# Editing a minibinder against a FluMu N-terminal domain-containing protein

The target is a Mu-like prophage FluMu N-terminal domain-containing protein from Zooshikellaceae, possibly just one domain of it.

Target sequence: MPEGYLIRSKQSPGFRRCNRYFPYEGITIPTNELDADTLATLKAEPRLIIKHGEFEGLAEEVEINKTTPDALEDIIEVIGMLDANHNEDDWAKDGKPKVEAIEGLLGKDVSAAQRNQAWAEYQQRVK

The starting design is a helical minibinder of 74 residues: SRRALRRAFRRKMNRLFAMELSMEEFEREHERARRELMEEFGGSVPAEEIERLMRLGYAFFERQYARRLRRAAQ

Predicted structure:
Amino acid sequence: MPEGYLIRSKQSPGFRRCNRYFPYEGITIPTNELDADTLATLKAEPRLIIKHGEFEGLAEEVEINKTTPDALEDIIEVIGMLDANHNEDDWAKDGKPKVEAIEGLLGKDVSAAQRNQAWAEYQQRVK
Amino acid sequence: SRRALRRAFRRKMNRLFAMELSMEEFEREHERARRELMEEFGGSVPAEEIERLMRLGYAFFERQYARRLRRAAQ
């Protein structure tokens, strides 16, 4: 079984660090995919729990991060919660929801294009 | 239906968000809400979708709770 790291976020649903998303449920990353500098940064992060060991299913982590049709609906749901519970820190000056606010709540990478698509769809639904 | 589920989810979560609950109180109410949604929608919507929505609600509460603590510290 390949060696790697099980890395969990202490905060739900997760957050991004070092260009990777770390869910509350945890992910496993092979030892050979983390260089020493990245690993040191992650070990210093107080919001992460890191365990070293041998883990099955390491190759399957890539598939878990793929965008699905339900992912667009989840972005729309997050936008709805941000809209119903407005806080100025979650909204850009142009009136769109901030990408990082959505990413923080979903625990996944969200592109500006996905945010724009979800925002447009949300606005159409609430008319 | 999935639309009805999302509407019920929003209603339950927004009620809890307005109450300024402690983390312990929210965890109890969140679990109660999860059970209620499973009872009402579990036969018509995959349980995974209900669980995913409940995780989003939890994350949103944590964000609001952290903001409340930061404001209190100022």
């Amino acid at each position: 079984m390949p060696e790697g790291y099980l890395i969990r976020s202490k905060q739900s649903p997760g957050f991004r660090r070092c260009n990777r998303y770390f869910p509350y449920e945890g992910i496993t990353i092979p030892t050979n995919e983390l260089d020493a500098d990245t690993l040191a940064t992650l070990k210093a992060e107080p919001r992460l729990i890191i365990k070293h060991g041998e883990f099955e299913g390491l190759a399957e982590e890539v598939e878990i991060n793929k965008t699905t049709p339900d992912a667009l609906e989840d972005i729309i749901e997050v936008i709805g919660m941000l809209d119903a519970n407005h806080n100025e820190d979650d909204w850009a000056k142009d009136g769109k929801p901030k990408v990082e606010a959505i990413e923080g709540l979903l625990g996944k990478d969200v592109s500006a294009a996905q945010r724009n698509q979800a925002w447009a769809e949300y606005q159409q639904r609430v008319k | 239906s999935r639309r009805a589920l999302r509407r019920a989810f929003r209603r339950k979560m927004n009620r809890l968000f307005a109450m300024e609950l402690s983390m312990e109180e929210f965890e109890r109410e969140h679990e109660r809400a999860r059970r209620e949604l499973m009872e009402e929608f579990g036969g018509s919507v995959p349980a995974e979708e209900i669980e995913r929505l409940m995780r989003l609600g939890y994350a949103f509460f944590e964000r609001q709770y952290a903001r409340r603590l930061r404001r209190a510290a100022q």

The site is mostly helical. It combines acidic target residues (Glu73, Asp74, Glu77, Asp89, Asp90) with nonpolar ones (Val78, Met81, Leu82, Ala101, Leu105, Leu106), alongside Arg125 and a loop carrying Asn85 and Asn87. The binder faces it with helices 1 and 3.

Every structure and binding effect here is a model prediction, and experiments might show something different. Each step edits the current lead, initially the starting design, and is compared with it.

## Step 1: p.Arg3Glu

The p.Arg3Glu variant has higher predicted affinity than the starting design. The binder's Arg3, in helix 1, sits near the target's Arg125, bringing positive charges together. Glu3 makes no lasting contact, so the benefit plausibly comes from relieving repulsion. The binder's Arg63 also gains a hydrogen bond to the backbone of target Ala101. This variant becomes the current lead.

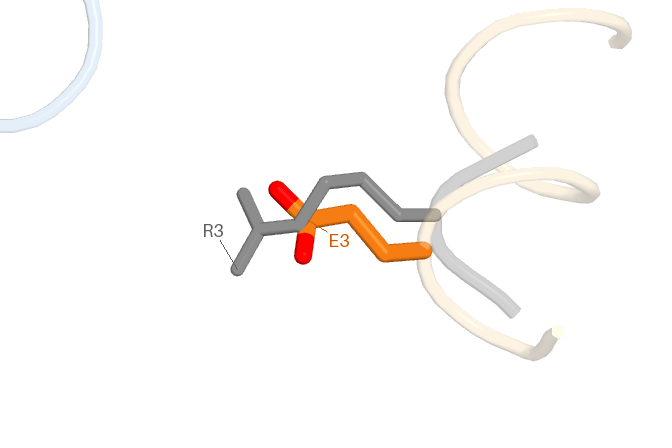
The p.Arg3Glu edit, with the old side chain gray and the new one orange; target residues, blue in these close-ups, are too distant to appear. Each close-up shows one of several predicted models, with close polar atoms joined by dashes; the discussion ignores those that don't recur across predictions.

## Step 2: p.Arg10His

If you make p.Arg10His, predicted binding goes down. Arg10, in helix 1, lies against the target's Glu77 and forms a salt bridge with it. The shorter, mostly neutral histidine offers a hydrogen bond instead and touches target Met81. Among other changes, the binder's Arg6 loses its salt bridge to target Asp74. Weaker charge pairing may explain the drop here, and the edit is not kept.

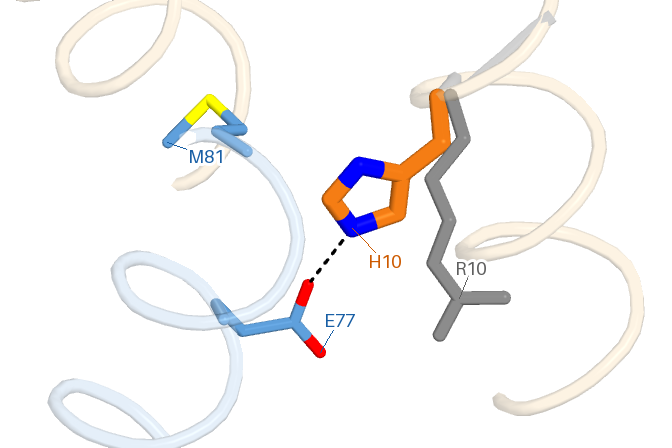
The p.Arg10His edit beside target Glu77 and Met81.

## Step 3: p.Arg10His + p.Tyr58Met

The pair p.Arg10His + p.Tyr58Met leaves the design a weaker predicted binder. His10 again trades the salt bridge with target Glu77 for a hydrogen bond and reaches Met81, while the binder's Arg6 swaps its bridge from target Asp74 to Glu73. Position 58, in helix 3, stays off the target with either side chain, and methionine there does not rescue the histidine. The current lead stands.

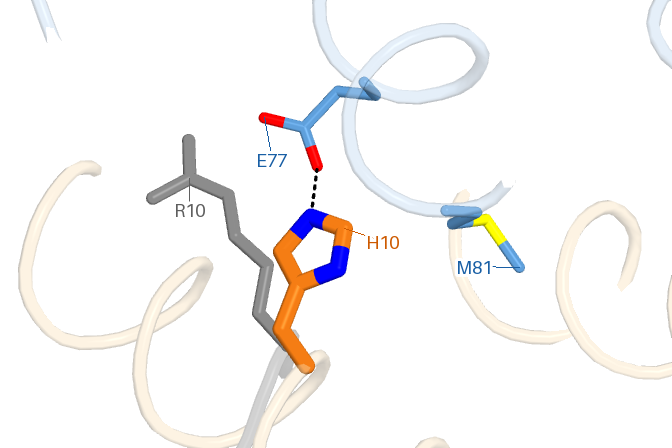
The p.Arg10His edit of this pair, with target Glu77 and Met81.

## Step 4: p.Ala18Pro

The p.Ala18Pro variant is expected to bind less strongly. Neither residue contacts the target, but proline lacks a backbone amide hydrogen and may distort helix 1 right beside the binder's interface residue Phe17. The model also brings binder Glu49 near target Asp70, an unfavorable meeting of acids. Ala18 stays.

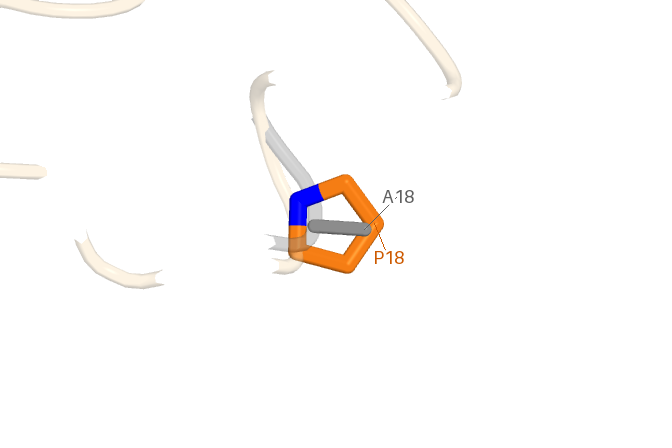
The p.Ala18Pro edit, with no target residue near enough to draw.

## Step 5: p.Phe60Ile + p.Ala73Ser

For p.Phe60Ile + p.Ala73Ser, predicted affinity is far lower, and the model cannot place the binder reliably. In the current lead, Phe60 of helix 3 nestles among the target's Met81, Leu82, Asn85 and Leu105. A smaller, branched isoleucine may fill that space poorly. Binder Ala73 is off the interface, making Phe60 the likelier cause, though the edits are not separated. Both are dropped.

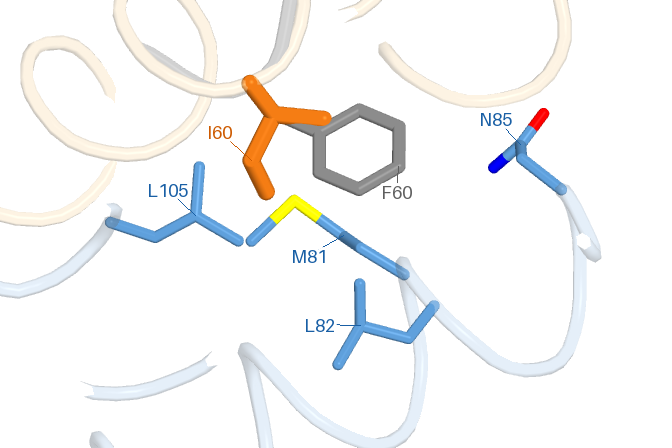
The p.Phe60Ile edit among target Met81, Leu82, Asn85 and Leu105.

## Step 6: p.Glu39Arg

Make p.Glu39Arg, and computed binding stays about the same. This charge reversal lies in helix 2, where neither side chain holds on to the target. The binder settles in a somewhat different position without a clear advantage, so the current lead is unchanged.

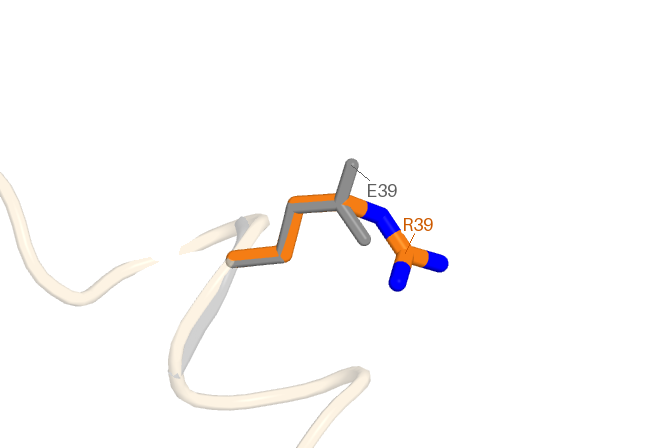
The p.Glu39Arg edit, with no target residue in drawing range.

## Step 7: p.Phe9Ile + p.Phe17Tyr

Together, p.Phe9Ile + p.Phe17Tyr give a much weaker predicted binder. Both sit in helix 1. Phe9 rests against target Glu77, whereas Ile9 loses touch with the target. Phe17 covers target Met81 and Asn85, whereas Tyr17, with its added hydroxyl, only grazes Asn85. Lost packing probably explains the fall, but its division between the edits is unknown. Neither is kept.

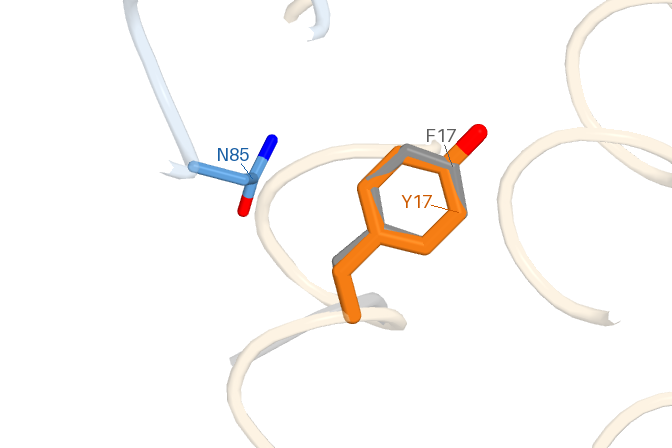
The p.Phe17Tyr edit next to target Asn85.

## Step 8: p.Glu48Ser + p.Arg63Tyr + p.Arg71Lys

The p.Glu48Ser + p.Arg63Tyr + p.Arg71Lys variant is predicted to bind more strongly. All three lie in helix 3, but only position 63 meets the target. Arg63 forms a salt bridge with target Asp90, hydrogen-bonds to the Ala101 backbone and leans on Ala101 and Leu105. Tyr63 hydrogen-bonds to Asp90 and lays its ring against Asp90 and Leu105.

A ring with a polar tip seems suited to this border between acidic and greasy surface, although this step cannot credit it alone. All three edits enter the current lead.

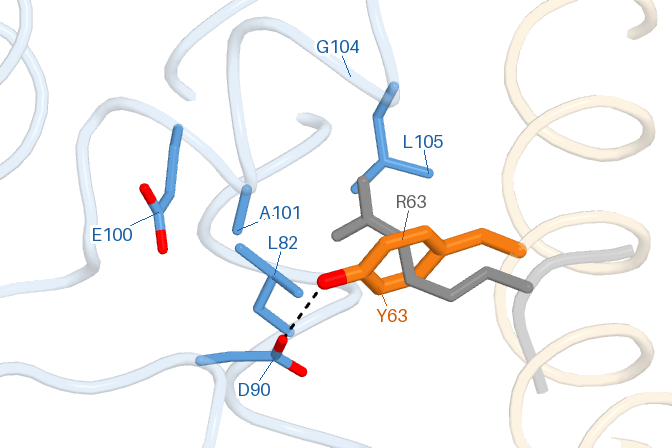
The p.Arg63Tyr edit, with target residues including Asp90, Ala101 and Leu105.

## Step 9: p.Arg2Ala + p.Asn14Gln + p.Arg67Lys

With p.Arg2Ala + p.Asn14Gln + p.Arg67Lys, modelled affinity is lower. In helix 1, Ala2 gives up the arginine's salt bridge to target Asp70. Gln14 preserves the hydrogen bond to target Asn85, though binder Phe17 slips off that residue. In helix 3, Lys67 keeps the bridge to target Asp90 but loses the arginine's contact with Asn87. Any of these losses could contribute, and the edits are discarded.

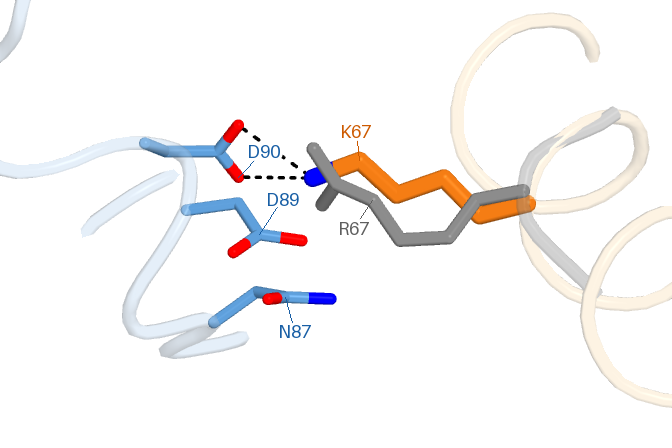
The p.Arg67Lys edit near target Asn87, Asp89 and Asp90.

## Step 10: p.Phe9Met + p.Ala59Arg + p.Tyr63Gln

If you make p.Phe9Met + p.Ala59Arg + p.Tyr63Gln, predicted binding falls sharply. Met9 retains contact with target Met81 but not Glu77, and the binder's Arg6 moves its salt bridge from Glu77 to Glu73. In helix 3, Arg59 presses against target Leu105, which alanine only brushes. Gln63 still meets Leu105 but lets go of Asp90. Losing both aromatic rings may outweigh the added contact, though no edit is isolated. None carries forward.

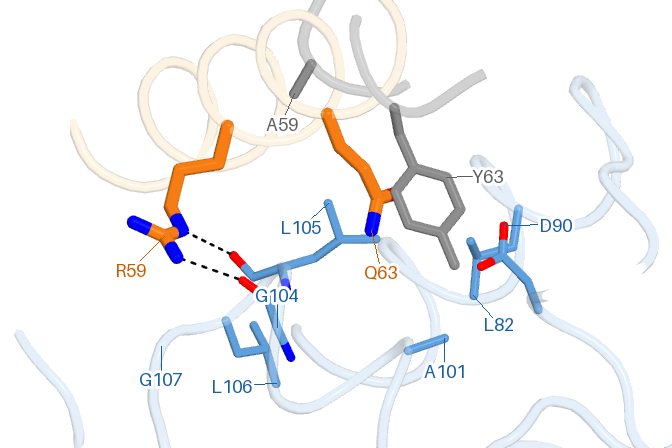
The p.Tyr63Gln and p.Ala59Arg edits, with target residues including Asp90, Ala101 and Leu105.

## Step 11: p.Phe17Leu + p.Leu56Phe + p.Phe60Tyr

The combination p.Phe17Leu + p.Leu56Phe + p.Phe60Tyr makes a far weaker predicted binder, with no trustworthy arrangement on the target. Leucine removes the ring that covers target Met81 and Asn85. Phe56 adds bulk where helix 3 lies against target Asp74 and Glu77, and Tyr60 brings a hydroxyl to a largely nonpolar patch. Each could be disruptive, and all are set aside.

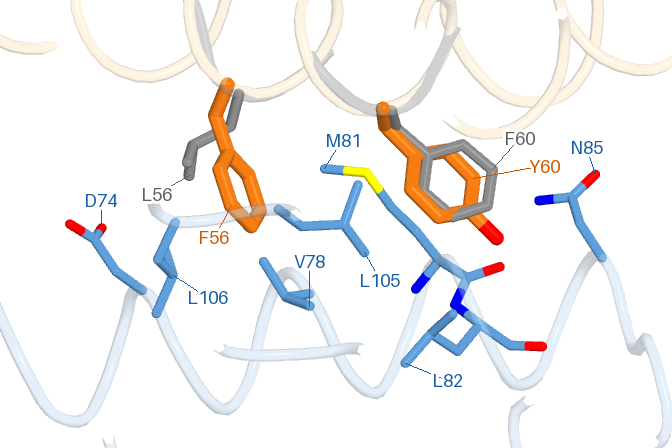
The p.Phe60Tyr and p.Leu56Phe edits, with target residues including Asp74, Met81, Leu82 and Leu105.

## Step 12: p.Ala59Leu + p.Tyr63Pro

The p.Ala59Leu + p.Tyr63Pro variant is expected to bind much less strongly, and the model finds no convincing complex. Proline removes the side chain that engages target Asp90 and Leu105, and probably kinks helix 3. Leu59 might also crowd Leu105, but its own effect is unknown. The current lead remains.

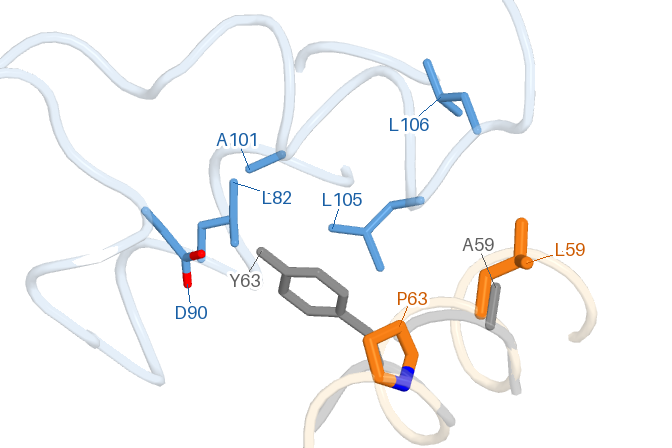
The p.Tyr63Pro and p.Ala59Leu edits, with target residues including Asp90 and Leu105.

## Step 13: p.Arg67Tyr

For p.Arg67Tyr, computed affinity is far lower. Tyrosine still touches target Asn87 but cannot reproduce the arginine's salt bridge with Asp90. Binder Gln64 gains contact with target Asn85, while binder Leu56 loses Asp74. This single edit suggests that positive charge matters here, particularly with a neutral residue at position 63. Arg67 is retained.

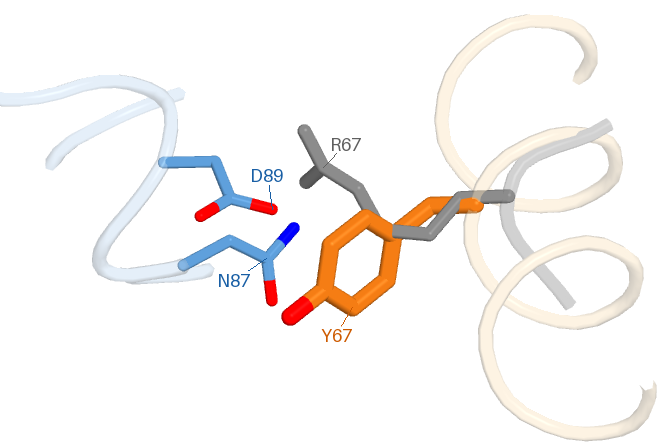
The p.Arg67Tyr edit beside target Asn87 and Asp89.

## Step 14: p.Arg6Phe + p.Phe17Trp + p.Phe60Met

Introduce p.Arg6Phe + p.Phe17Trp + p.Phe60Met, and predicted binding drops steeply, leaving the binder's placement uncertain. Phe6 cannot form the arginine's salt bridge to target Glu77. Around target Met81, Trp17 is bulkier than the ring it replaces, and Met60 is more flexible. Their separate effects cannot be resolved, and none is adopted.

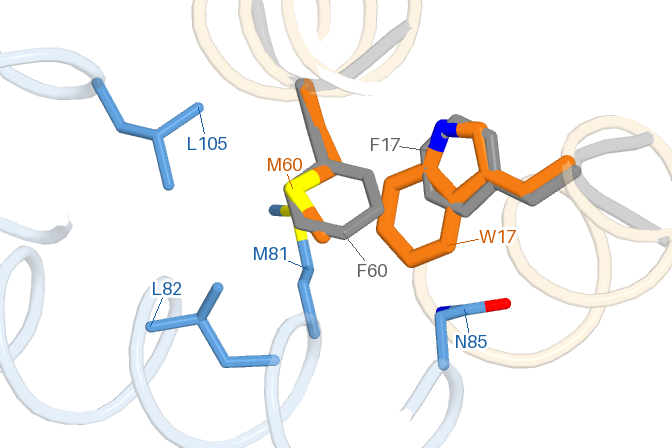
The p.Phe60Met and p.Phe17Trp edits around target Met81, Leu82, Asn85 and Leu105.

## Step 15: p.Arg10His + p.Glu39Arg

The pair p.Arg10His + p.Glu39Arg yields a stronger predicted binder. His10 once more exchanges the salt bridge for a hydrogen bond to target Glu77 and touches Met81, while Arg39 remains off the interface. The binder repositions, bringing its Tyr63 onto target Ala101, but also its Arg6 near target Arg125.

On an earlier lead, His10 alone lowered predicted binding and Arg39 alone changed little. The contacts do not fully explain the reversal, which may reflect the pairing or the edits from step 8. Both edits join the current lead.

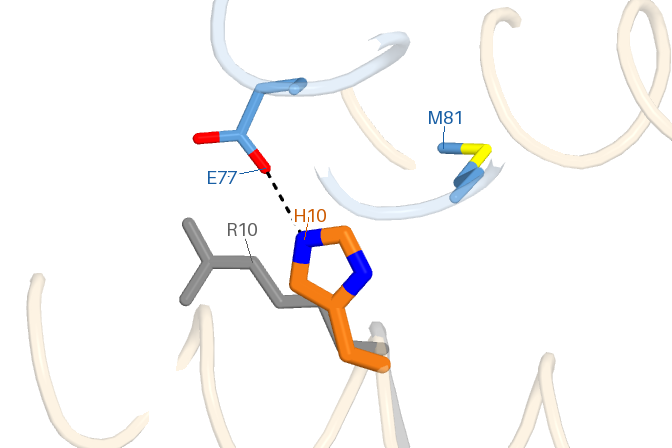
The p.Arg10His edit of this variant, facing target Glu77 and Met81.

## Step 16: p.Tyr63Arg

The p.Tyr63Arg variant is predicted to bind much less strongly. Arginine restores the salt bridge to target Asp90 and the hydrogen bond to the Ala101 backbone, and still touches Leu105. However, it loses the ring's packing against Asp90 and Ala101. This reversion isolates position 63 and suggests that, in this design, aromatic fit is worth more than another charge pair. Tyr63 stays.

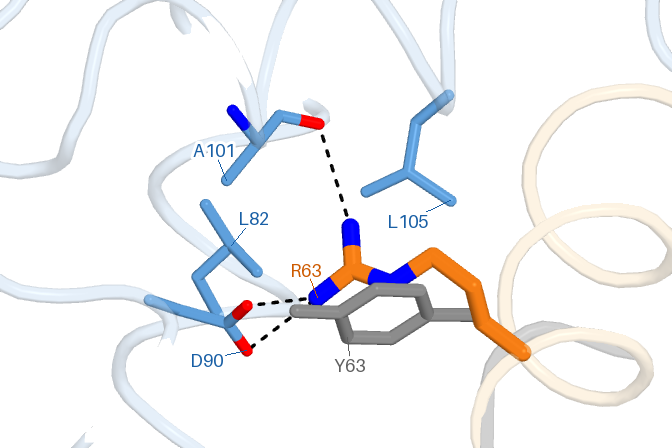
The p.Tyr63Arg edit among target Leu82, Asp90, Ala101 and Leu105.

## What this target wants from a binder

The best design comes from step 15 and carries p.Arg3Glu + p.Arg10His + p.Glu39Arg + p.Glu48Ser + p.Arg63Tyr + p.Arg71Lys. Its predicted binding is far better than the starting design's, and its interface is modelled with confidence.

Final sequence: SREALRRAFHRKMNRLFAMELSMEEFEREHERARRELMREFGGSVPASEIERLMRLGYAFFEYQYARRLRKAAQ

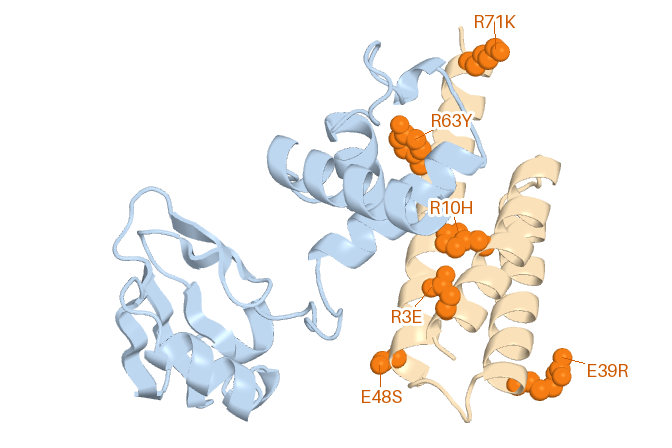
The final complex, with the target pale blue, the binder pale orange and the side chains that differ from the start as orange spheres.

The predictions favor an aromatic center, with binder Phe9, Phe17 and Phe60 around target Met81, and Phe60 also reaching Leu82 and Leu105. Every variant replacing one of these rings fares much worse, although each carries more than one edit. Binder Leu53 and Leu56 add nonpolar packing along the target helix bearing Glu77.

Single edits give the clearest preferences: tyrosine over arginine at binder position 63, spanning target Asp90, Ala101 and Leu105, and arginine over tyrosine at 67, pairing with Asp90. Around the rim, the favored design uses Arg6 against target Glu73 and Glu77, Arg52 against Asp74, and Asn14 against Asn85. His10 is favored only in the setting of the final design.

The predictions argue against a positive charge at binder position 3 near target Arg125, against proline in the contacting helices, and against assuming that an extra salt bridge will repay the loss of a well-fitted ring.